Designing a small binder against the Fusobacterium Bh protein

The site on the Bh protein from Fusobacterium poses a mixed chemical problem. A helical face exposes phenylalanines among charged side chains, while the neighboring strands and glycine-rich loop offer backbone groups for hydrogen bonding. A binder has to cover the greasy parts without stranding the polar ones.

Target sequence: MSIKIYCENCGTEIKDGEKFYEACLGEFYCKDCVKEQTLTYFTVDSEPIGTNGDTGIYFNHKQLKEEIEQKIKEINKCIEIYKNDKTRGGQFTFSFFKERKRLLEEKLQEFE

Starting 92-residue minibinder: GKKRPLSRADIVFILLEIQEKLGLTDEMFKGLTEDGKQELINSIADILEDYVDDDGIELFKEYMMNLFNAPIPDFNLKKFLEAIRYFLRYVD

Predicted starting complex, target first:
Amino acid sequence: MSIKIYCENCGTEIKDGEKFYEACLGEFYCKDCVKEQTLTYFTVDSEPIGTNGDTGIYFNHKQLKEEIEQKIKEINKCIEIYKNDKTRGGQFTFSFFKERKRLLEEKLQEFE
Amino acid sequence: GKKRPLSRADIVFILLEIQEKLGLTDEMFKGLTEDGKQELINSIADILEDYVDDDGIELFKEYMMNLFNAPIPDFNLKKFLEAIRYFLRYVD
């Protein structure tokens, strides 16, 4: 008995010998409806740690140290601007810069 | 705040969703006009509605505009995404 398979998206019959995709149990899609998406993220022991957009990649300790020092200089200016901002958004912004500075300074100590 | 607790993995995948749906690249980010910044914030806020309540969305919009107005040299896509990661972790 010949099995006929139809694309769940376009309804077209998927002929034998054509590439097709199965998603979930029994959802079939033809090659013309499926778009392969490639997104990059990084894992450690199968745990996601960051995206290709927010993960820093370093090749040496000097590169990292210099970046940390520069980020701290940038943050100090921002802290002063938002330190006394009484709006809710301003206080959240201040907290972001404070915590980021604290973490960067903690990391910088590890180079000494 | 958050509609449910978000794990580290949840936050990474939310950032991927933001990057993919909006086509965020360094080039697109560098070319933002003032209206473009507002549209970007609103588009991200629409995505975040699945994860953050209305009060948190209002805070998000204020926070993001503050970051665009801050004197951050070379405020690039990576710094922007790091700030969104902080928001998703710490918004009550």
């Amino acid at each position: 008995m010949s099995i006929k398979i139809y694309c769940e998206n376009c309804g077209t019959e998927i002929k034998d010998g054509e590439k097709f995709y199965e998603a979930c149990l029994g959802e079939f899609y033809c090659k013309d409806c499926v778009k392969e998406q490639t997104l990059t993220y990084f894992t450690v022991d199968s745990e996601p740690i960051g995206t290709n957009g927010d993960t820093g990649i370093y090749f040496n300790h000097k590169q990292l140290k210099e970046e940390i020092e520069q980020k701290i200089k940038e943050i100090n200016k921002c802290i002063e601007i938002y330190k006394n901002d009484k709006t809710r958004g301003g206080q959240f912004t201040f907290s972001f810069f404070k915590e980021r500075k604290r973490l960067l300074e903690e990391k910088l100590q590890e180079f000494e | 705040g958050k509609k449910r607790p978000l794990s580290r993995a949840d936050i990474v995948f939310i950032l991927l969703e933001i990057q993919e749906k909006l086509g965020l690249t360094d080039e697109m980010f560098k070319g933002l006009t003032e209206d473009g910044k507002q549209e970007l914030i609103n588009s991200i806020a629409d995505i975040l509605e699945d994860y953050v309540d209305d009060d948190g969305i209002e805070l998000f919009k204020e926070y993001m505009m503050n970051l665009f107005n801050a004197p951050i040299p070379d405020f690039n896509l990576k710094k922007f995404l790091e700030a969104i990661r902080y928001f998703l972790r710490y918004v009550d």

The binder lays helix 1 along the target's strands, helix 3 against the helical face, and helix 4 across both. Each round edits the working design, the best so far, and is compared with it. All structures and binding effects here are computed and would need experiments to confirm them.

Round 1. What does L59E do in helix 3? Result: computed binding goes down sharply. The leucine rests against target R88 and F92. Glutamate keeps only F92, and the salt bridge from binder D55 to R88 disappears. Despite the nearby positive charge, this spot seems to prefer a hydrophobic side chain.

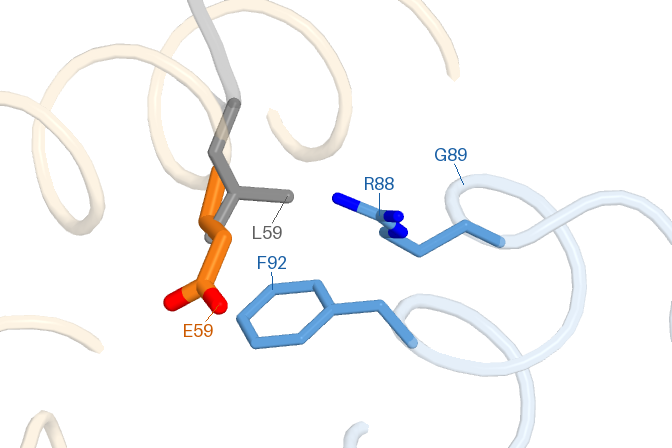
L59E near target R88, G89 and F92, with the old side chain in gray, the new one in orange and target residues in blue. Each close-up shows one of several predicted models, with close polar atoms joined by dashes; only those that persist from model to model count as bonds in the text.

Round 2. How does L81V fare in helix 4? Result: it underperforms in silico. Valine keeps leucine's contact with target G53 and adds D54, while binder Q19 switches its hydrogen bond from target N52 to the G53 backbone. The shorter, branched side chain may seat this loop less well.

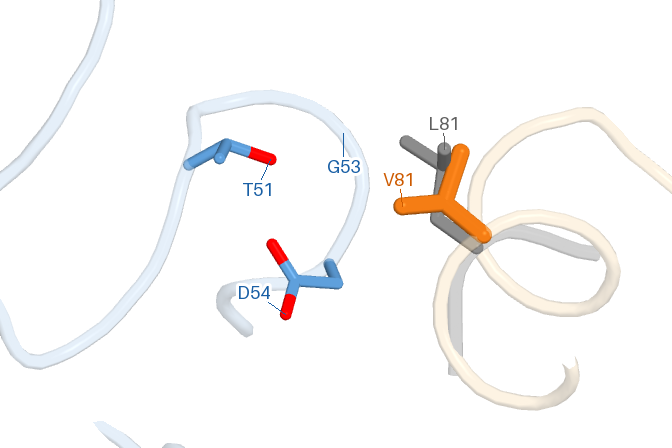
L81V with target T51, G53 and D54.

Round 3. What follows from Y86L, further along helix 4? Result: the predicted effect is negative. Tyrosine touches target F92, F96 and E99 and hydrogen-bonds to the S95 backbone. Leucine meets only F96 and R100, suggesting that hydrophobicity alone cannot replace the ring's reach and its hydroxyl.

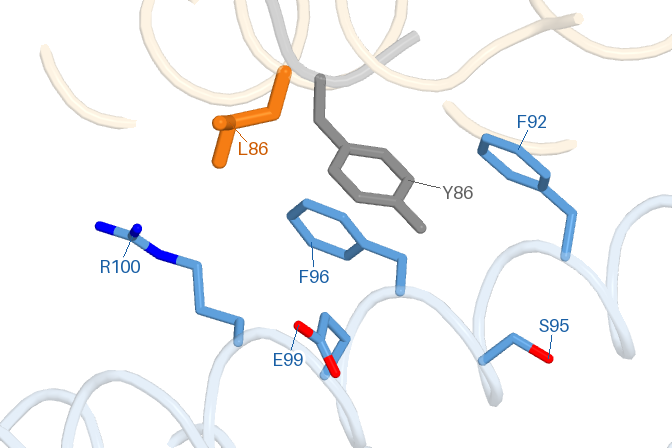
Y86L with target F92, S95, F96, E99 and R100.

Round 4. What about F87Y, next door? Result: it scores level with the working design and is not adopted. Either ring lies against target F92, and the added hydroxyl finds no target partner, so it appears merely tolerated.

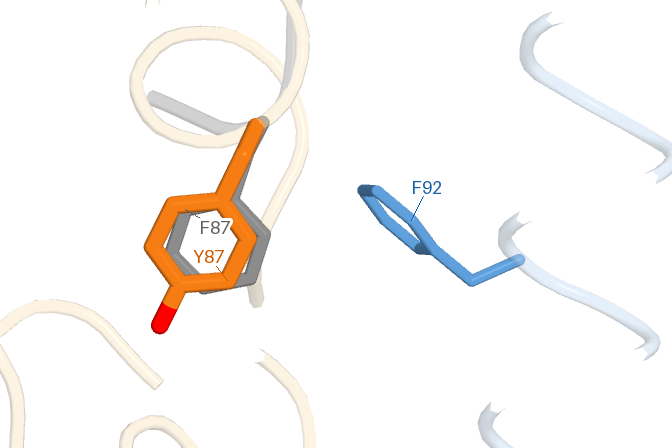
F87Y beside target F92.

Round 5. How does P71L play out in the loop after helix 3? Result: computed binding hardly moves, so proline stays. Leucine retains target C78 and trades I81 for F97, which binder I72 stops touching. This looks like an even exchange of hydrophobic contacts.

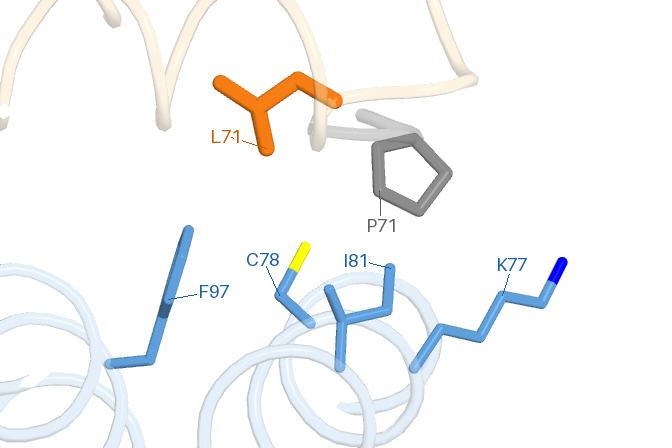
P71L with target K77, C78, I81 and F97.

Round 6. What happens with D55K in helix 3, I72F in the loop and A83V in helix 4? Result: the trio scores far below the working design. The original residues meet target R88, F97 and F96, respectively, but the variant cannot be placed reliably on the target. Lysine might repel R88, or the larger side chains might crowd the interface; the causes cannot be separated.

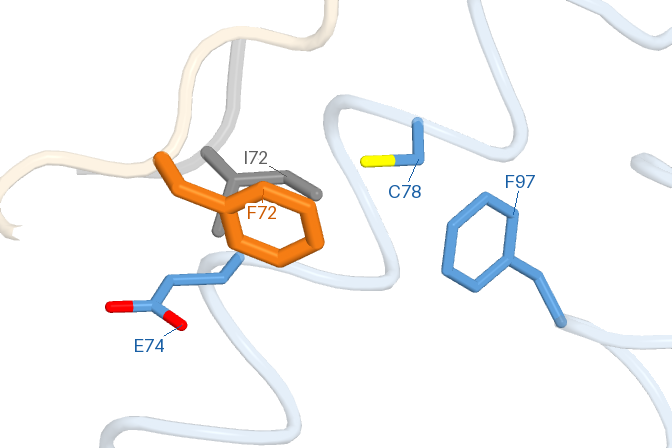
I72F with target E74, C78 and F97.

Round 7. Where does Q19R in helix 1 lead? Result: it is markedly inferior by the score. Glutamine hydrogen-bonds to target T51 and N52, whereas arginine holds only N52. An amide can both donate and accept hydrogen bonds, and the longer, donor-only arginine probably fits this polar niche poorly.

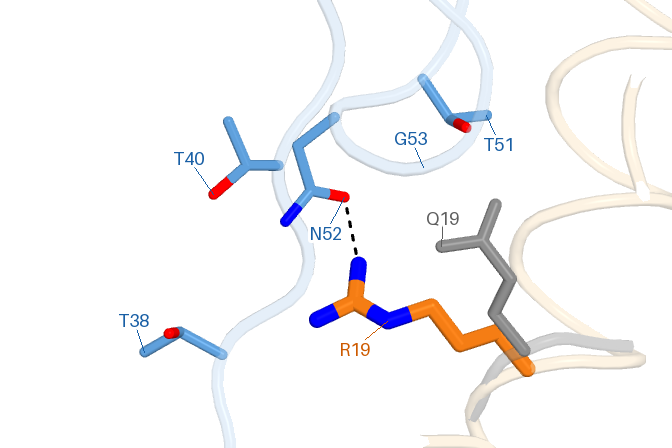
Q19R with target T38, T40, T51, N52 and G53.

Round 8. What do L16A and E20Q do together in helix 1? Result: the predicted effect is neutral, and neither is kept. Leucine covers target L39, Y41 and T51, while alanine reaches only L39. Position 20 also lets go of L39. Either these contacts matter little or the edits offset each other.

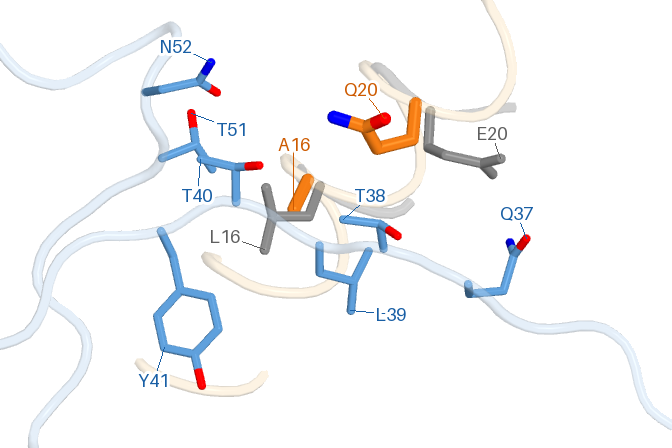
L16A and E20Q with target Q37, T38, L39, T40, Y41, T51 and N52.

Round 9. How do L67Q in helix 3, D74N in the loop and R89K in helix 4 perform? Result: they outperform the working design in silico, and all are carried forward. Glutamine keeps leucine's contact with target F96 but releases F97, which binder A70 now touches. Positions 74 and 89 have no lasting target contact before or after. The contacts do not clearly explain the gain, and no single edit can claim it.

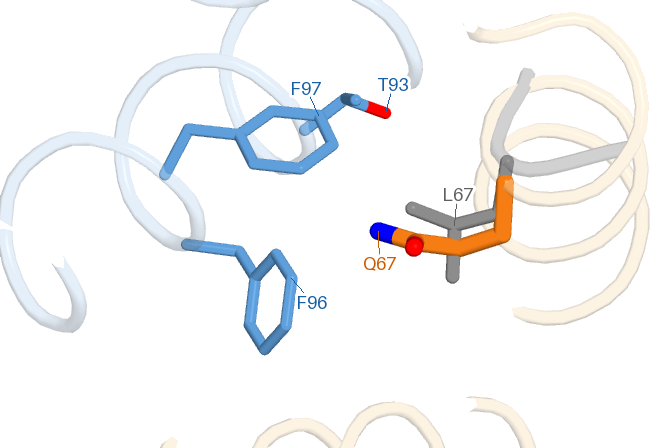
L67Q with target T93, F96 and F97.

Round 10. What does E20Q do alone? Result: computed binding goes up, and the edit joins the working design. Both side chains lean on target L39, so no new contact accounts for the improvement. A neutral amide may simply cost less than a carboxylate to shield from water beside a leucine.

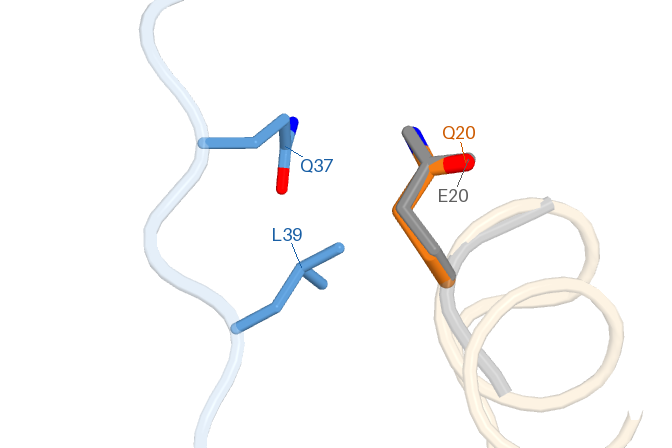
E20Q with target Q37 and L39.

Round 11. How does F87N compare in helix 4? Result: it underperforms badly in silico. Asparagine leaves target F92 for F96, and hydrogen bonds from binder Q19 to target N52 and from binder Y86 to target S95 vanish. Since tyrosine is tolerated here, losing the ring is the likely problem.

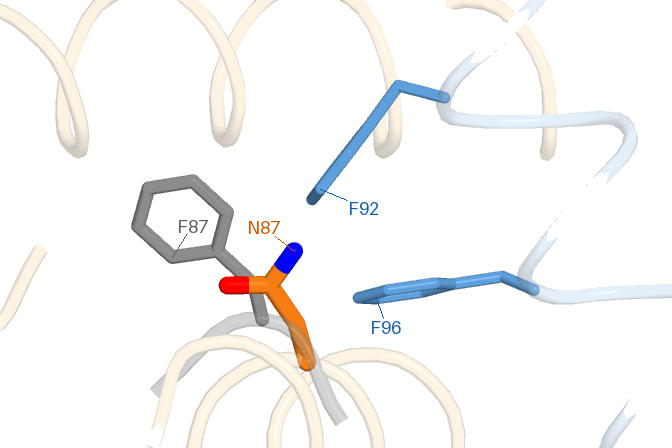
F87N with target F92 and F96.

Round 12. What comes of R8D in helix 1, K79L in helix 4 and V91F near the C-terminus? Result: the combination scores below the working design. Aspartate gives up arginine's contact with target I49. Leucine loses lysine's salt bridge to target E74 and only grazes R100. Phenylalanine meets target F92 more fully than valine does, but the losses apparently outweigh any benefit.

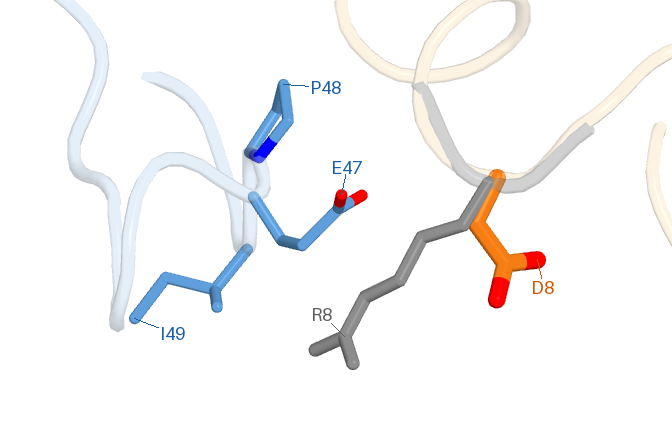
R8D with target E47, P48 and I49.

Round 13. And F87A, back in helix 4? Result: the predicted effect is negative. Alanine scarcely reaches target F92, although binder V91 now touches it, and the hydrogen bonds to target N52 and S95 are lost again. Across these variants, an aromatic ring seems the best cover for F92, with a small polar group worse than a bare methyl.

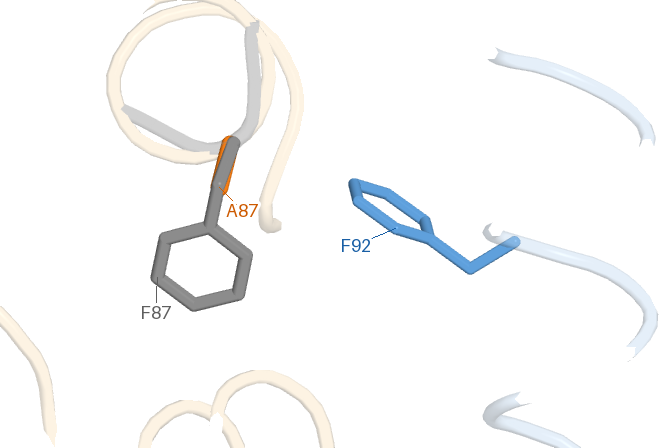
F87A beside target F92.

Round 14. What is the effect of K78R and K79N at the start of helix 4? Result: the pair is superior by the score and enters the working design. Like lysine, R78 touches target D54 and sits near the positive K71, but it adds a hydrogen bond to target Y58 and a salt bridge to E67. N79 gives up the bridge to target E74. Arginine's broad, hydrogen-bonding tip plausibly drives the gain, though neither edit is tested alone.

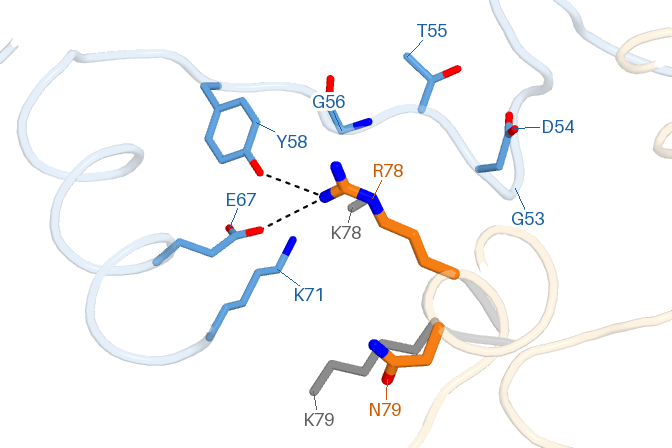
K78R and K79N with target G53, D54, T55, G56, Y58, E67 and K71.

Round 15. How do Q20F in helix 1 and Y86V in helix 4 fare? Result: computed binding drops steeply. Phenylalanine keeps target L39 and adds Q37, but valine holds only F96, abandoning F92 and E99. Round 3 makes the missing tyrosine a suspect, although Q20F may contribute.

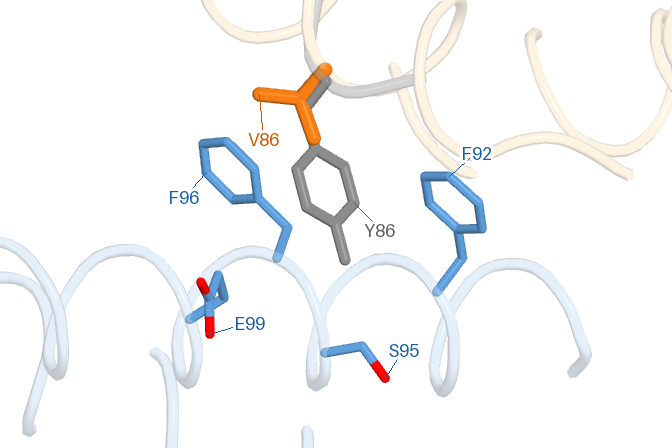
Y86V with target F92, S95, F96 and E99.

Round 16. What about E62D in helix 3 with L77I and E82R in helix 4? Result: the score is essentially unchanged, and the edits are set aside. D62 still touches target G89 but loses the backbone hydrogen bond, and position 77 only brushes target G53 either way. R82 exchanges a salt bridge with target R100 for a hydrogen bond to the D54 backbone, leaving like charges close together. Gains and losses may cancel.

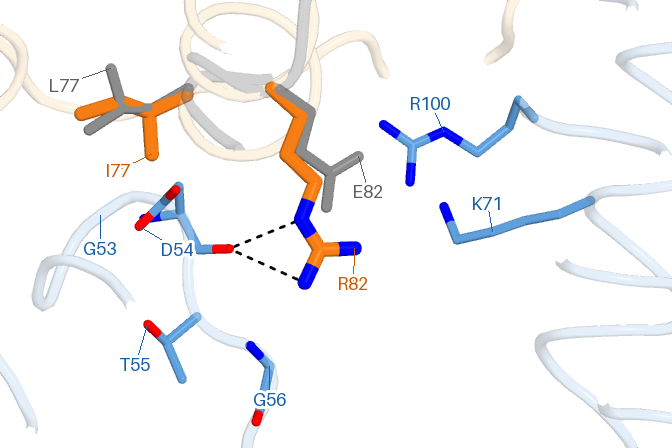
E82R and L77I with target G53, D54, T55, G56, K71 and R100.

Round 17. What happens when L59F in helix 3 accompanies Y86E in helix 4? Result: the variant is far inferior by the score. F59 keeps target R88, while E86 keeps F96, leaves E99 and forms a salt bridge with R100. Both positions lose target F92, and the new ion pair seems poor compensation for uncovering that ring.

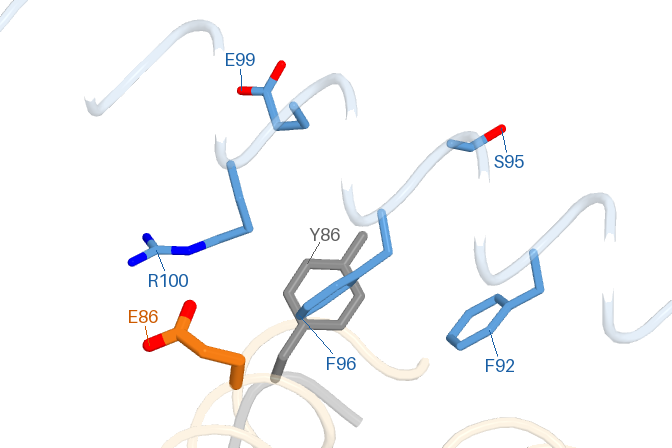
Y86E with target F92, S95, F96, E99 and R100.

Round 18. How does Y63Q in helix 3 combine with Y86M in helix 4? Result: the predicted effect is strongly negative. Q63 retains tyrosine's contacts with target F92, T93 and F96 and even hydrogen-bonds to T93. M86 keeps F96 but swaps F92 and E99 for R100. Flexible chains probably cover this aromatic patch less well than rings, though the blame cannot be divided.

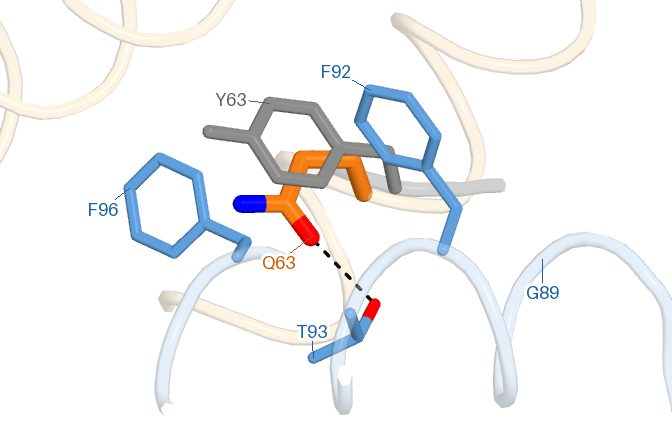
Y63Q with target G89, F92, T93 and F96.

The best design overall comes from round 14. It carries E20Q, L67Q, D74N, K78R, K79N and R89K, scores far above the start, and has a confidently predicted interface.

Final sequence: GKKRPLSRADIVFILLEIQQKLGLTDEMFKGLTEDGKQELINSIADILEDYVDDDGIELFKEYMMNQFNAPIPNFNLRNFLEAIRYFLKYVD

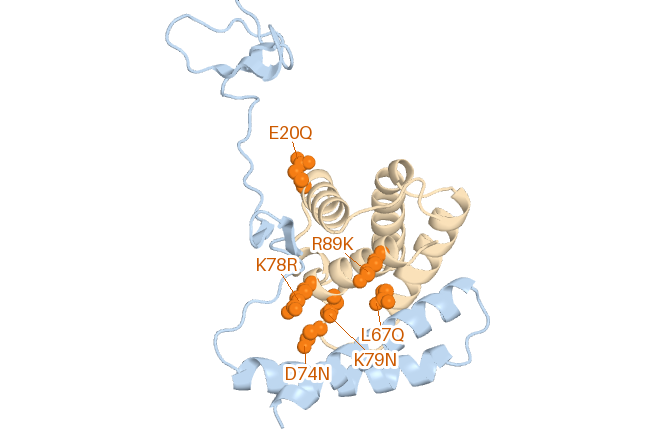
The final complex, with the target in pale blue, the binder in pale orange and side chains that differ from the start as orange spheres.

What does this target want? The predictions favor a hydrophobic, largely aromatic cover over target F92 and F96: leucine at binder position 59, tyrosine at 86, and phenylalanine or tyrosine at 87. Binder Y63 belongs to the same cluster, though it is never changed alone.

Around that patch, they favor well-matched polar groups. Binder Q19 bridges target T51 and N52, neutral Q20 sits beside target L39, and binder R78, introduced together with N79, reaches target Y58 and E67. Leucine is preferred to valine at binder position 81, against the target's glycine-rich loop. The final model also pairs binder D55 with target R88 and binder R8 with target I49, links that are edited only in combinations.

The predictions argue against glutamate at binder position 59, arginine at 19, and non-aromatic side chains at 86 or 87. Above all, they discourage uncovering target F92, even in exchange for a new salt bridge.